# A nanobody interface with a 3-hydroxyacyl-CoA dehydrogenase domain

An arginine stands among acidic neighbours on one helix of the target, a 3-hydroxyacyl-CoA dehydrogenase NAD binding domain-containing protein from a marine sediment metagenome. That helix and a nearby strand form the site for a designed nanobody (VHH). All structures and binding outcomes described here are computational predictions, not experimental measurements.

Target sequence: MQLADIKNISVIGAGTMGRGIGLTYAWGGYQVVLHDTSDTILNNAMSHVRDDLETVADGGLISPDGIGEILSRITMTTDLKRAVKEADFVTEAVIENIKMV

Starting nanobody: QVQLVESGGGSVQPGESLRLSCQASGRLSNLDSMAWYRQAPGKQRELVARIWIFASILYGDSAWGRFTISRDNTRNTVYLQMTSLNVEDTAVYYCNGEARVSPGSPDTNSYWGRGTQVTVSS

The two are predicted to dock like this:
Amino acid sequence: MQLADIKNISVIGAGTMGRGIGLTYAWGGYQVVLHDTSDTILNNAMSHVRDDLETVADGGLISPDGIGEILSRITMTTDLKRAVKEADFVTEAVIENIKMV
Amino acid sequence: QVQLVESGGGSVQPGESLRLSCQASGRLSNLDSMAWYRQAPGKQRELVARIWIFASILYGDSAWGRFTISRDNTRNTVYLQMTSLNVEDTAVYYCNGEARVSPGSPDTNSYWGRGTQVTVSS
């Protein structure tokens, strides 16, 4: 697999690990689709990713002007077929389960 | 006072298109994200799509392939272009806006419009 040729990455699962993976790829310049079955989890993931980037910018590791560019590379969907349709690479983040009904 | 006002709803036949719009007024000129939700009779309200000021998009299951969300940040207005409508798209469509409580906080204040009816009937 040639990572240098990969442009579109899909991350399946948007819990703590999945949103971190997605952020890392988006920061690296990739187009990212982040998937979860819960739109609430996806909305929360965007909030945390943005908060993390703001923290990094406050620490001087990136320009504040770069936050929007990184975030613009992230698209989210609850539809798995849409999430993987144009992916060059798909990674699956394990859903964190601490209790079942 | 903060108001979200939907427009563009109506009655159409299957296969037709509609464009919904929602304009925020008052102090919501800096909404962090705007969204469309819908609620069909007897169903729970569901997300159709959400768009952030930096153009990131979240699409729900109902929107994929047929609906496009877009935003005019200078007018604080969100649009939903709906194509290939079918009877299952009949619902009240609600505009939602979210403003962050403070910079660096994941918490938001959420605002809702009154909704606009979309009816698809053969």

Residues are numbered sequentially along each chain, without an antibody numbering scheme. In the starting model, the nanobody's CDR2 runs alongside the target strand from Ile74 to Thr77, while its Asp32 forms a salt bridge with the helical arginine, Arg50. Each mutant is built on, and compared with, the best design so far, called the template. Substitutions are always in the nanobody, and the partners a residue contacts are always in the target.

## CDR2 along the target strand

The first mutant has methionine in place of Ile57, a CDR2 residue whose backbone hydrogen-bonds to that of Met76. The calculation disfavors it and finds no reliable binding arrangement. A main-chain bond does not directly involve the side chain, but β-branched isoleucine suits an extended strand and may hold the pairing better than flexible methionine.

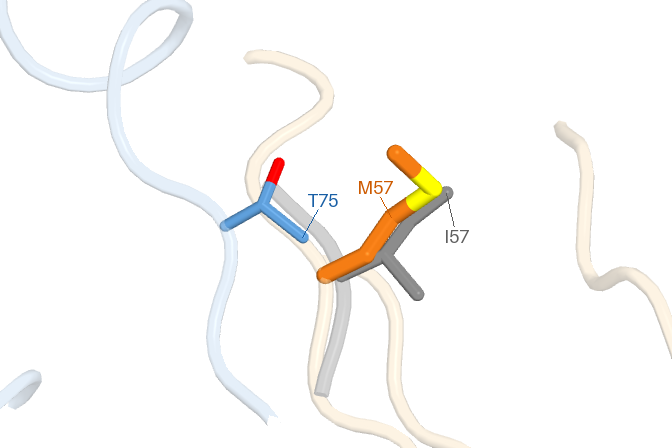
Methionine in place of Ile57 near target Thr75, with the old side chain gray, the new one orange and the target blue. In every panel, a dashed line is a polar contact in that particular model; a bond that most other predictions lack is treated as absent in the text.

Next, asparagine takes the place of Trp52, which rests against Met46 and Met76. The modelled interface deteriorates, and the mutant cannot be placed with confidence. A small polar amide probably cannot cover these methionines as the broad indole ring does.

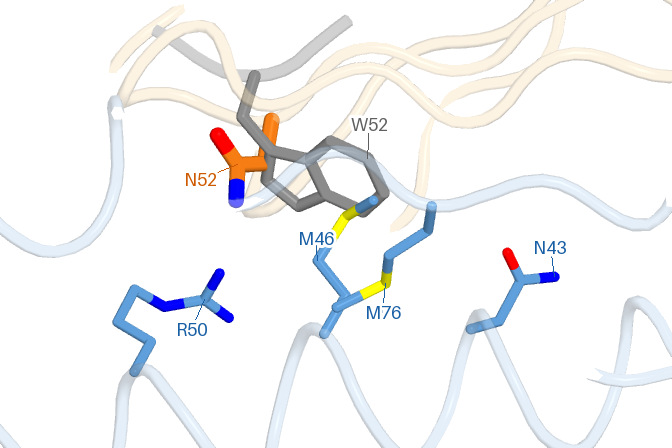
Asparagine in place of Trp52, with target Asn43, Met46, Arg50 and Met76.

Phenylalanine is then tried in place of Tyr59, which lies against Arg82 and hydrogen-bonds through its backbone to Thr77 and to the main chain of Met76 and Thr78. This substitution is predicted to improve binding and enters the template. The residue keeps its hydrogen bonds, and its ring now meets Thr75 instead of Arg82, although the nanobody's Asp61 loses a backbone bond to Thr78. Without the hydroxyl, the ring may settle more comfortably against the strand.

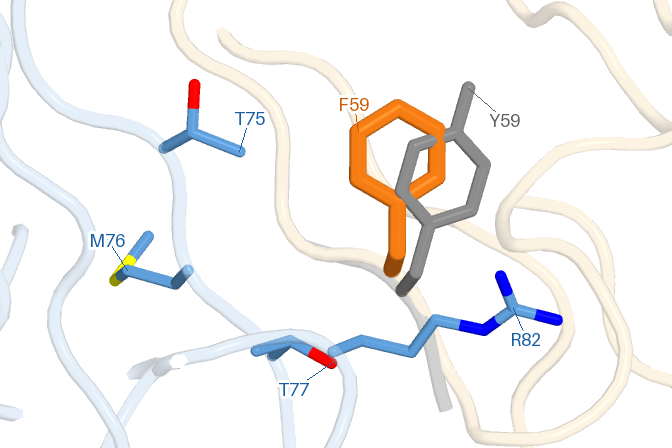
Phenylalanine in place of Tyr59, with target Thr75, Met76, Thr77 and Arg82.

Isoleucine in place of Phe54 alters the CDR2 residue that contacts Arg50 and Leu71. The calculation strongly disfavors this mutant, leaving its position on the target uncertain. Hydrophobicity alone seems insufficient, perhaps because a shorter, branched side chain cannot span the same surface as a flat ring.

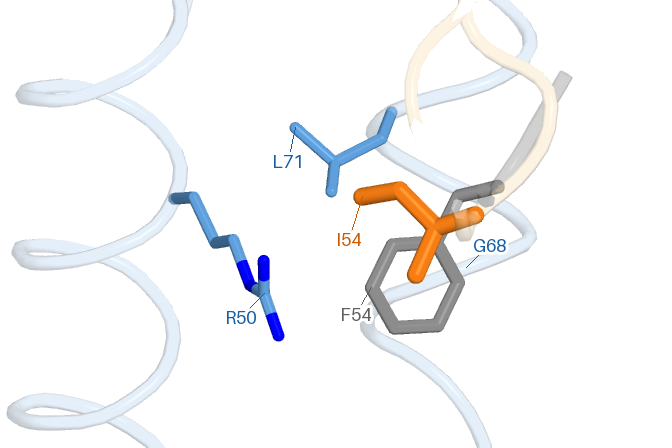
Isoleucine in place of Phe54, with target Arg50, Gly68 and Leu71.

Another mutant puts isoleucine in place of Phe59, the residue that pairs with the strand and leans on Thr75. Predicted binding is greatly impaired, and no dependable complex emerges. Isoleucine is a good strand former, so the likelier cause is the loss of the ring.

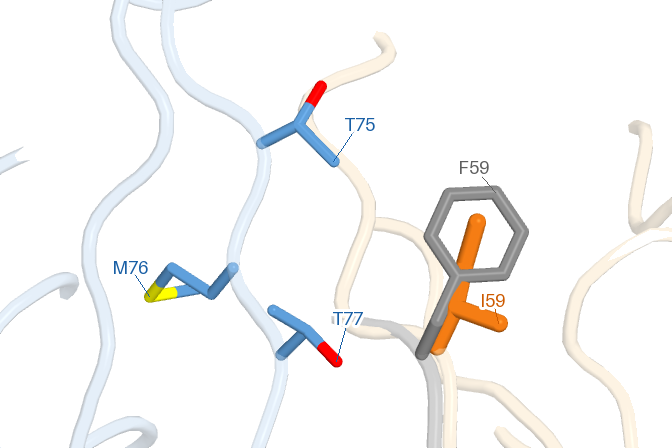
Isoleucine in place of Phe59, with target Thr75, Met76 and Thr77.

Methionine in place of Phe59 offers Thr75 a long, unbranched side chain. The modelled interface deteriorates sharply, again without a trustworthy placement. Reach and flexibility apparently do not make up for a rigid, planar surface.

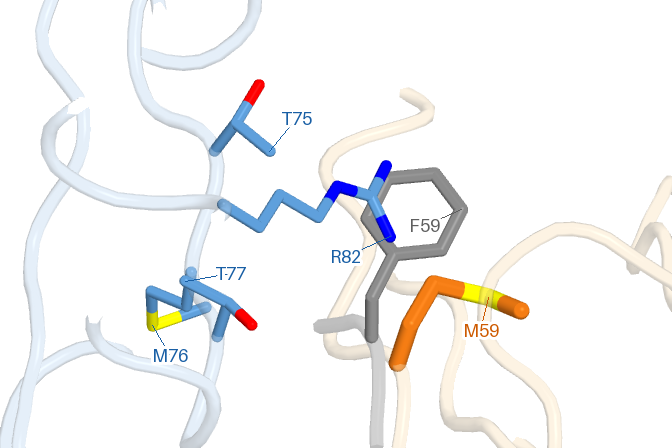
Methionine in place of Phe59, with target Thr75, Met76, Thr77 and Arg82.

Leucine in place of Phe59 presents Thr75 with a side chain that branches at the same carbon as phenylalanine. It too is heavily disfavored by the calculation, and its binding mode is unresolved. Since tyrosine and phenylalanine both support the complex while these aliphatic residues do not, the position appears to need an aromatic ring.

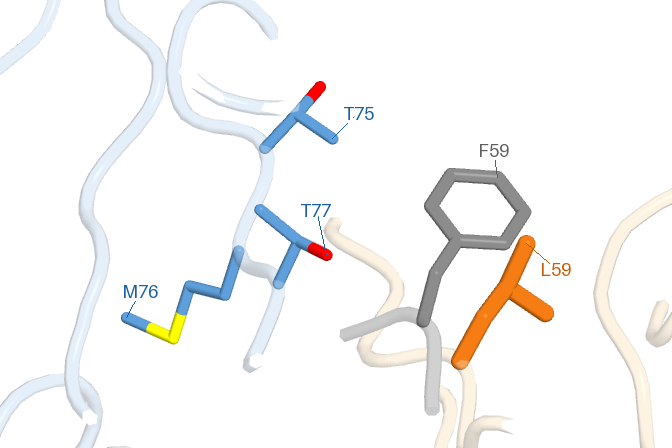
Leucine in place of Phe59, with target Thr75, Met76 and Thr77.

Elsewhere in CDR2, leucine is tested in place of Ser56, which in the template hydrogen-bonds to the backbone of Leu71. The substitution is predicted to impair binding severely, and the model settles on no credible arrangement. Leucine has no hydroxyl to make that bond, and its bulk may crowd a close approach to the target's main chain.

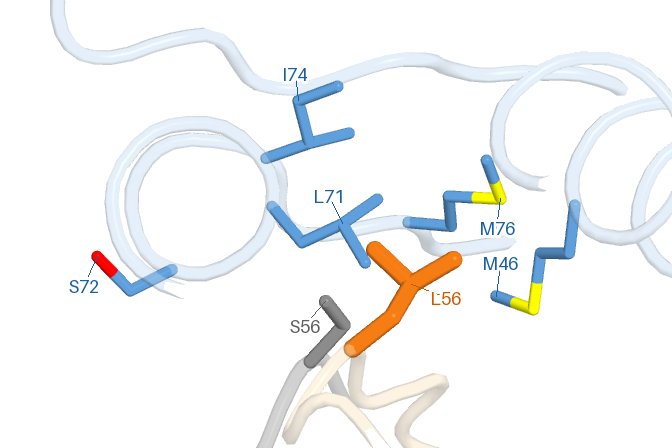
Leucine in place of Ser56, with target Met46, Leu71, Ser72, Ile74 and Met76.

## CDR2 and CDR3 around the target helix

One mutant combines tyrosine in place of Phe54, aspartate in place of Phe59, tyrosine in place of Glu98 and aspartate in place of Ser105. In the template, Phe54 contacts Arg50 and Leu71, and Phe59 pairs with the strand beside Thr75. In CDR3, Glu98 hydrogen-bonds to Asn43 and Ser105 grazes Asp51. The combination is strongly disfavored by the calculation and yields no reliable complex. Losing the ring at position 59 and bringing an acid near the target's Asp51 are both plausible liabilities, but no single substitution can be blamed.

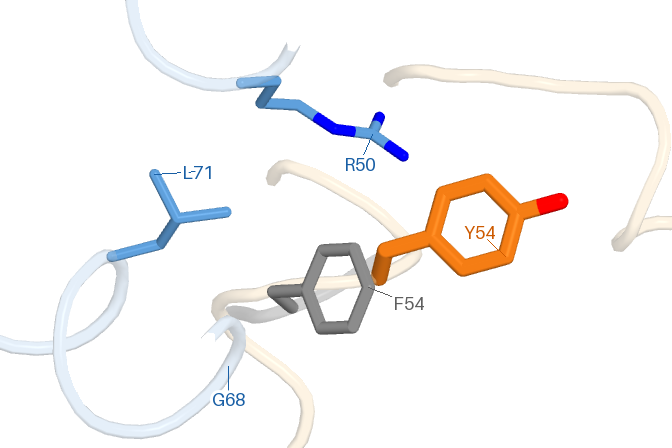
Tyrosine in place of Phe54, laid onto the template's pose, with target Arg50, Gly68 and Leu71.

Arginine is next introduced in place of Gly104, a CDR3 residue that only brushes Asp51 and Glu54. The modelled interface improves greatly, and this mutant becomes the template. Arg104 lies along Glu54 and forms salt bridges with it and with Asp58. Elsewhere, the nanobody's Asp61 regains its backbone bond to Thr78, while Leu58 loses contact with Thr77 and Arg100 gives up a salt bridge to Asp51. The gain probably comes from a long, positive side chain reaching an acidic helix face that glycine leaves uncovered.

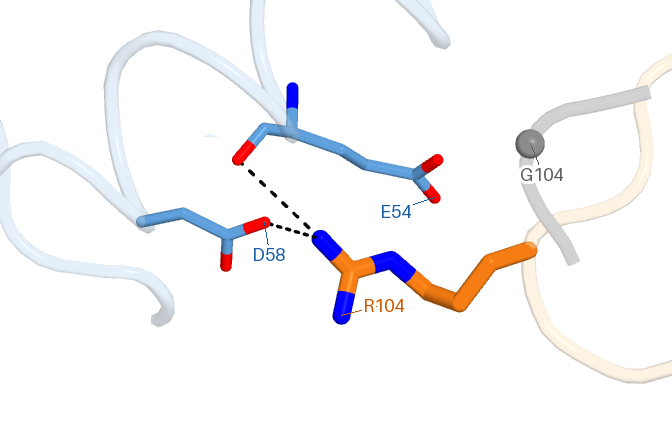
Arginine in place of Gly104, with the old binder laid onto the new pose, beside target Glu54 and Asp58.

Back in CDR2, asparagine stands in place of Leu58, which nestles against Asp39, Leu42 and Met76. Predicted binding suffers badly, and the mutant has no well-defined placement. Asparagine is close to leucine in size, so the likely problem is a polar amide facing the nonpolar side chains of the target's Leu42 and Met76.

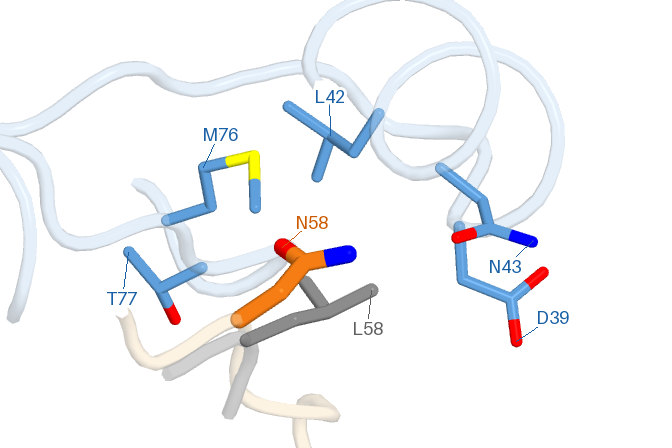
Asparagine in place of Leu58, laid onto the template's pose, with target Asp39, Leu42, Asn43, Met76 and Thr77.

Isoleucine in place of Phe54 is tried again in the present template, where the ring touches Arg50, Gly68 and Leu71. Once more the calculation strongly disfavors it and cannot position the nanobody reliably. The salt bridges added in CDR3 do not appear to compensate for the missing ring.

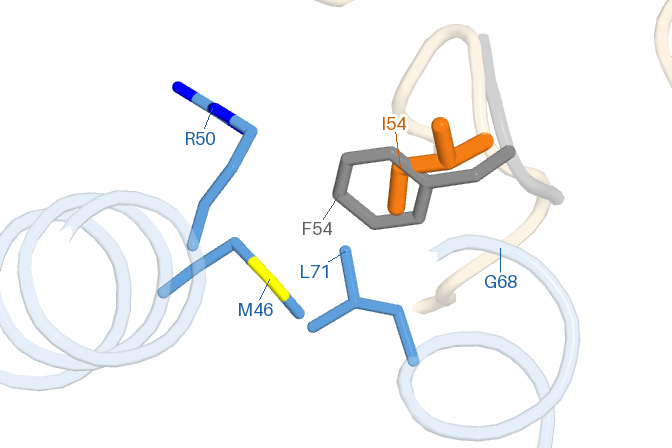
Isoleucine in place of Phe54 in the Arg104 template, with target Met46, Arg50, Gly68 and Leu71.

Phenylalanine in place of Leu58 puts a larger hydrophobic group against Asp39, Leu42 and Met76. The modelled interface deteriorates markedly, with no convincing bound arrangement. Together with the asparagine mutant, this suggests a spot that selects for both nonpolar character and leucine's size and shape.

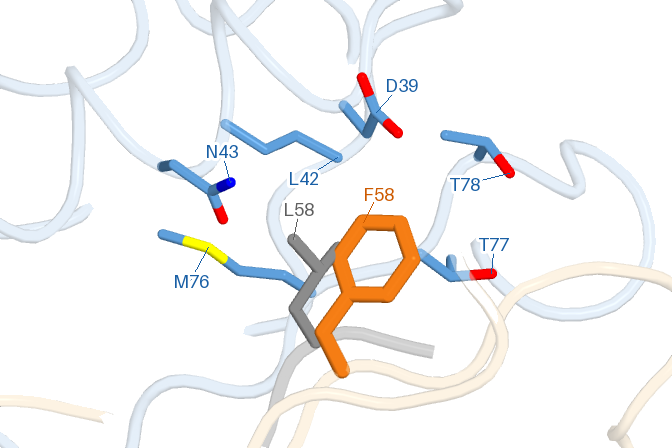
Phenylalanine in place of Leu58, with target Asp39, Leu42, Asn43, Met76, Thr77 and Thr78.

In CDR3, leucine is put in place of Pro106, which makes only glancing contact with Ser47. The calculation favors this mutant, and it is carried forward as the template. Leu106 rests against Ser47, His48 and Asp51. Its longer side chain probably covers helix surface that the compact proline ring cannot reach.

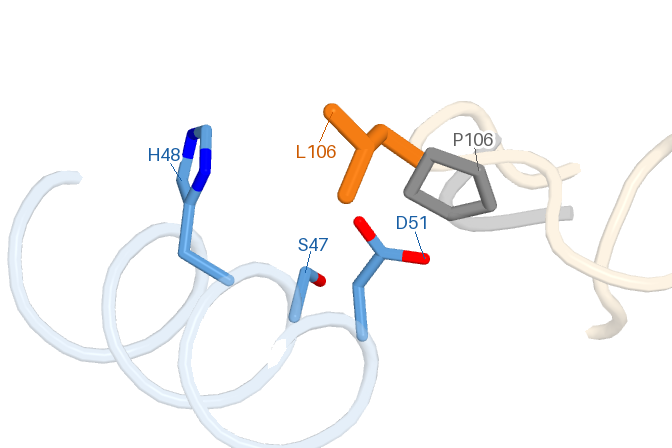
Leucine in place of Pro106, with target Ser47, His48 and Asp51.

Glutamate in place of Arg100 reverses the charge of a CDR3 residue that forms a salt bridge with Glu54 and lies against Arg50, despite their like charges. The substitution is predicted to impair binding greatly. Glu100 makes no persistent contact with the target, and the nanobody's Phe59 loses its backbone bond to Thr77, although Leu58 recovers contact with that threonine. The target's acidic Asp51 and Glu54 seem to count for more here than any attraction to Arg50.

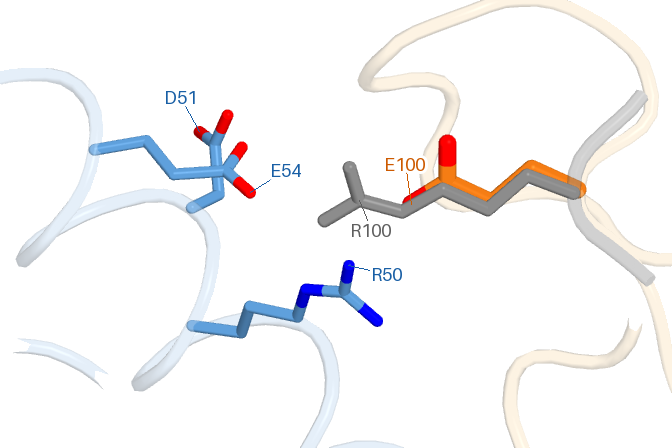
Glutamate in place of Arg100, with target Arg50, Asp51 and Glu54.

## The rim of the interface

A further mutant carries isoleucine in place of Leu28 in CDR1, serine in place of Ile53 and glycine in place of Ala55 in CDR2, and aspartate in place of Ser110 in CDR3. Ile53 just reaches Arg50, and the others have no lasting contact with the target. The modelled interface improves, and the whole set joins the template. None of the new residues touches the target consistently, and the nanobody's Phe54 loses its contact with Arg50. The contacts do not explain the gain, nor can it be assigned to any one substitution.

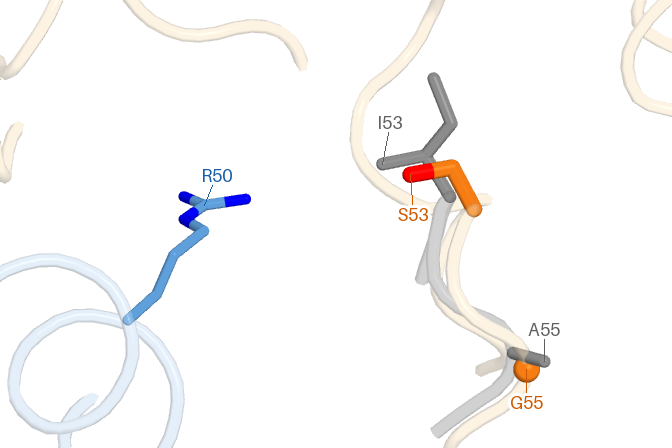
Serine in place of Ile53 and glycine in place of Ala55, with target Arg50.

## What the predictions favor at this site

This last template is the best design overall. Its interface is modelled with confidence, and it is predicted to bind far better than the starting nanobody. It retains Phe59, Arg104 and Leu106, together with Ile28, Ser53, Gly55 and Asp110.

Final nanobody: QVQLVESGGGSVQPGESLRLSCQASGRISNLDSMAWYRQAPGKQRELVARIWSFGSILFGDSAWGRFTISRDNTRNTVYLQMTSLNVEDTAVYYCNGEARVSPRSLDTNDYWGRGTQVTVSS

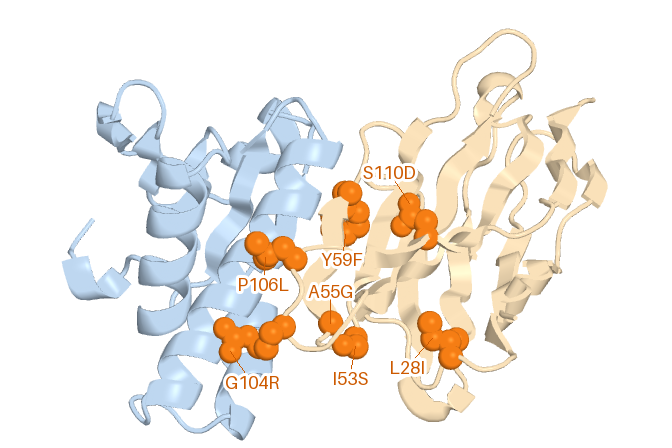
The final complex, with the target pale blue, the nanobody pale orange and the side chains that differ from the start as orange spheres.

Along the target strand and the surface beside it, the predictions favor a CDR2 that pairs its backbone with Met76 and Thr78 and fits its side chains closely. That means isoleucine at nanobody position 57, a small hydrogen-bonding serine at 56, and leucine at 58 against the target's Leu42 and Met76. Aromatic rings are preferred at 52, over the target's methionines, at 54, against Leu71, and at 59, where phenylalanine does better than tyrosine.

On the helix, the predictions favor positive charge from CDR3. Arginines at nanobody positions 100 and 104 engage the target's Glu54, and in the final model Arg104 also bridges to Asp51 and Asp58. Leucine at 106 adds coverage around the target's Ser47 and His48.

The substitutions to avoid, by these calculations, are aliphatic residues at nanobody positions 54 and 59, a small polar residue at 52, bulk at 56, methionine at 57, a polar or oversized residue at 58, and an acid at 100.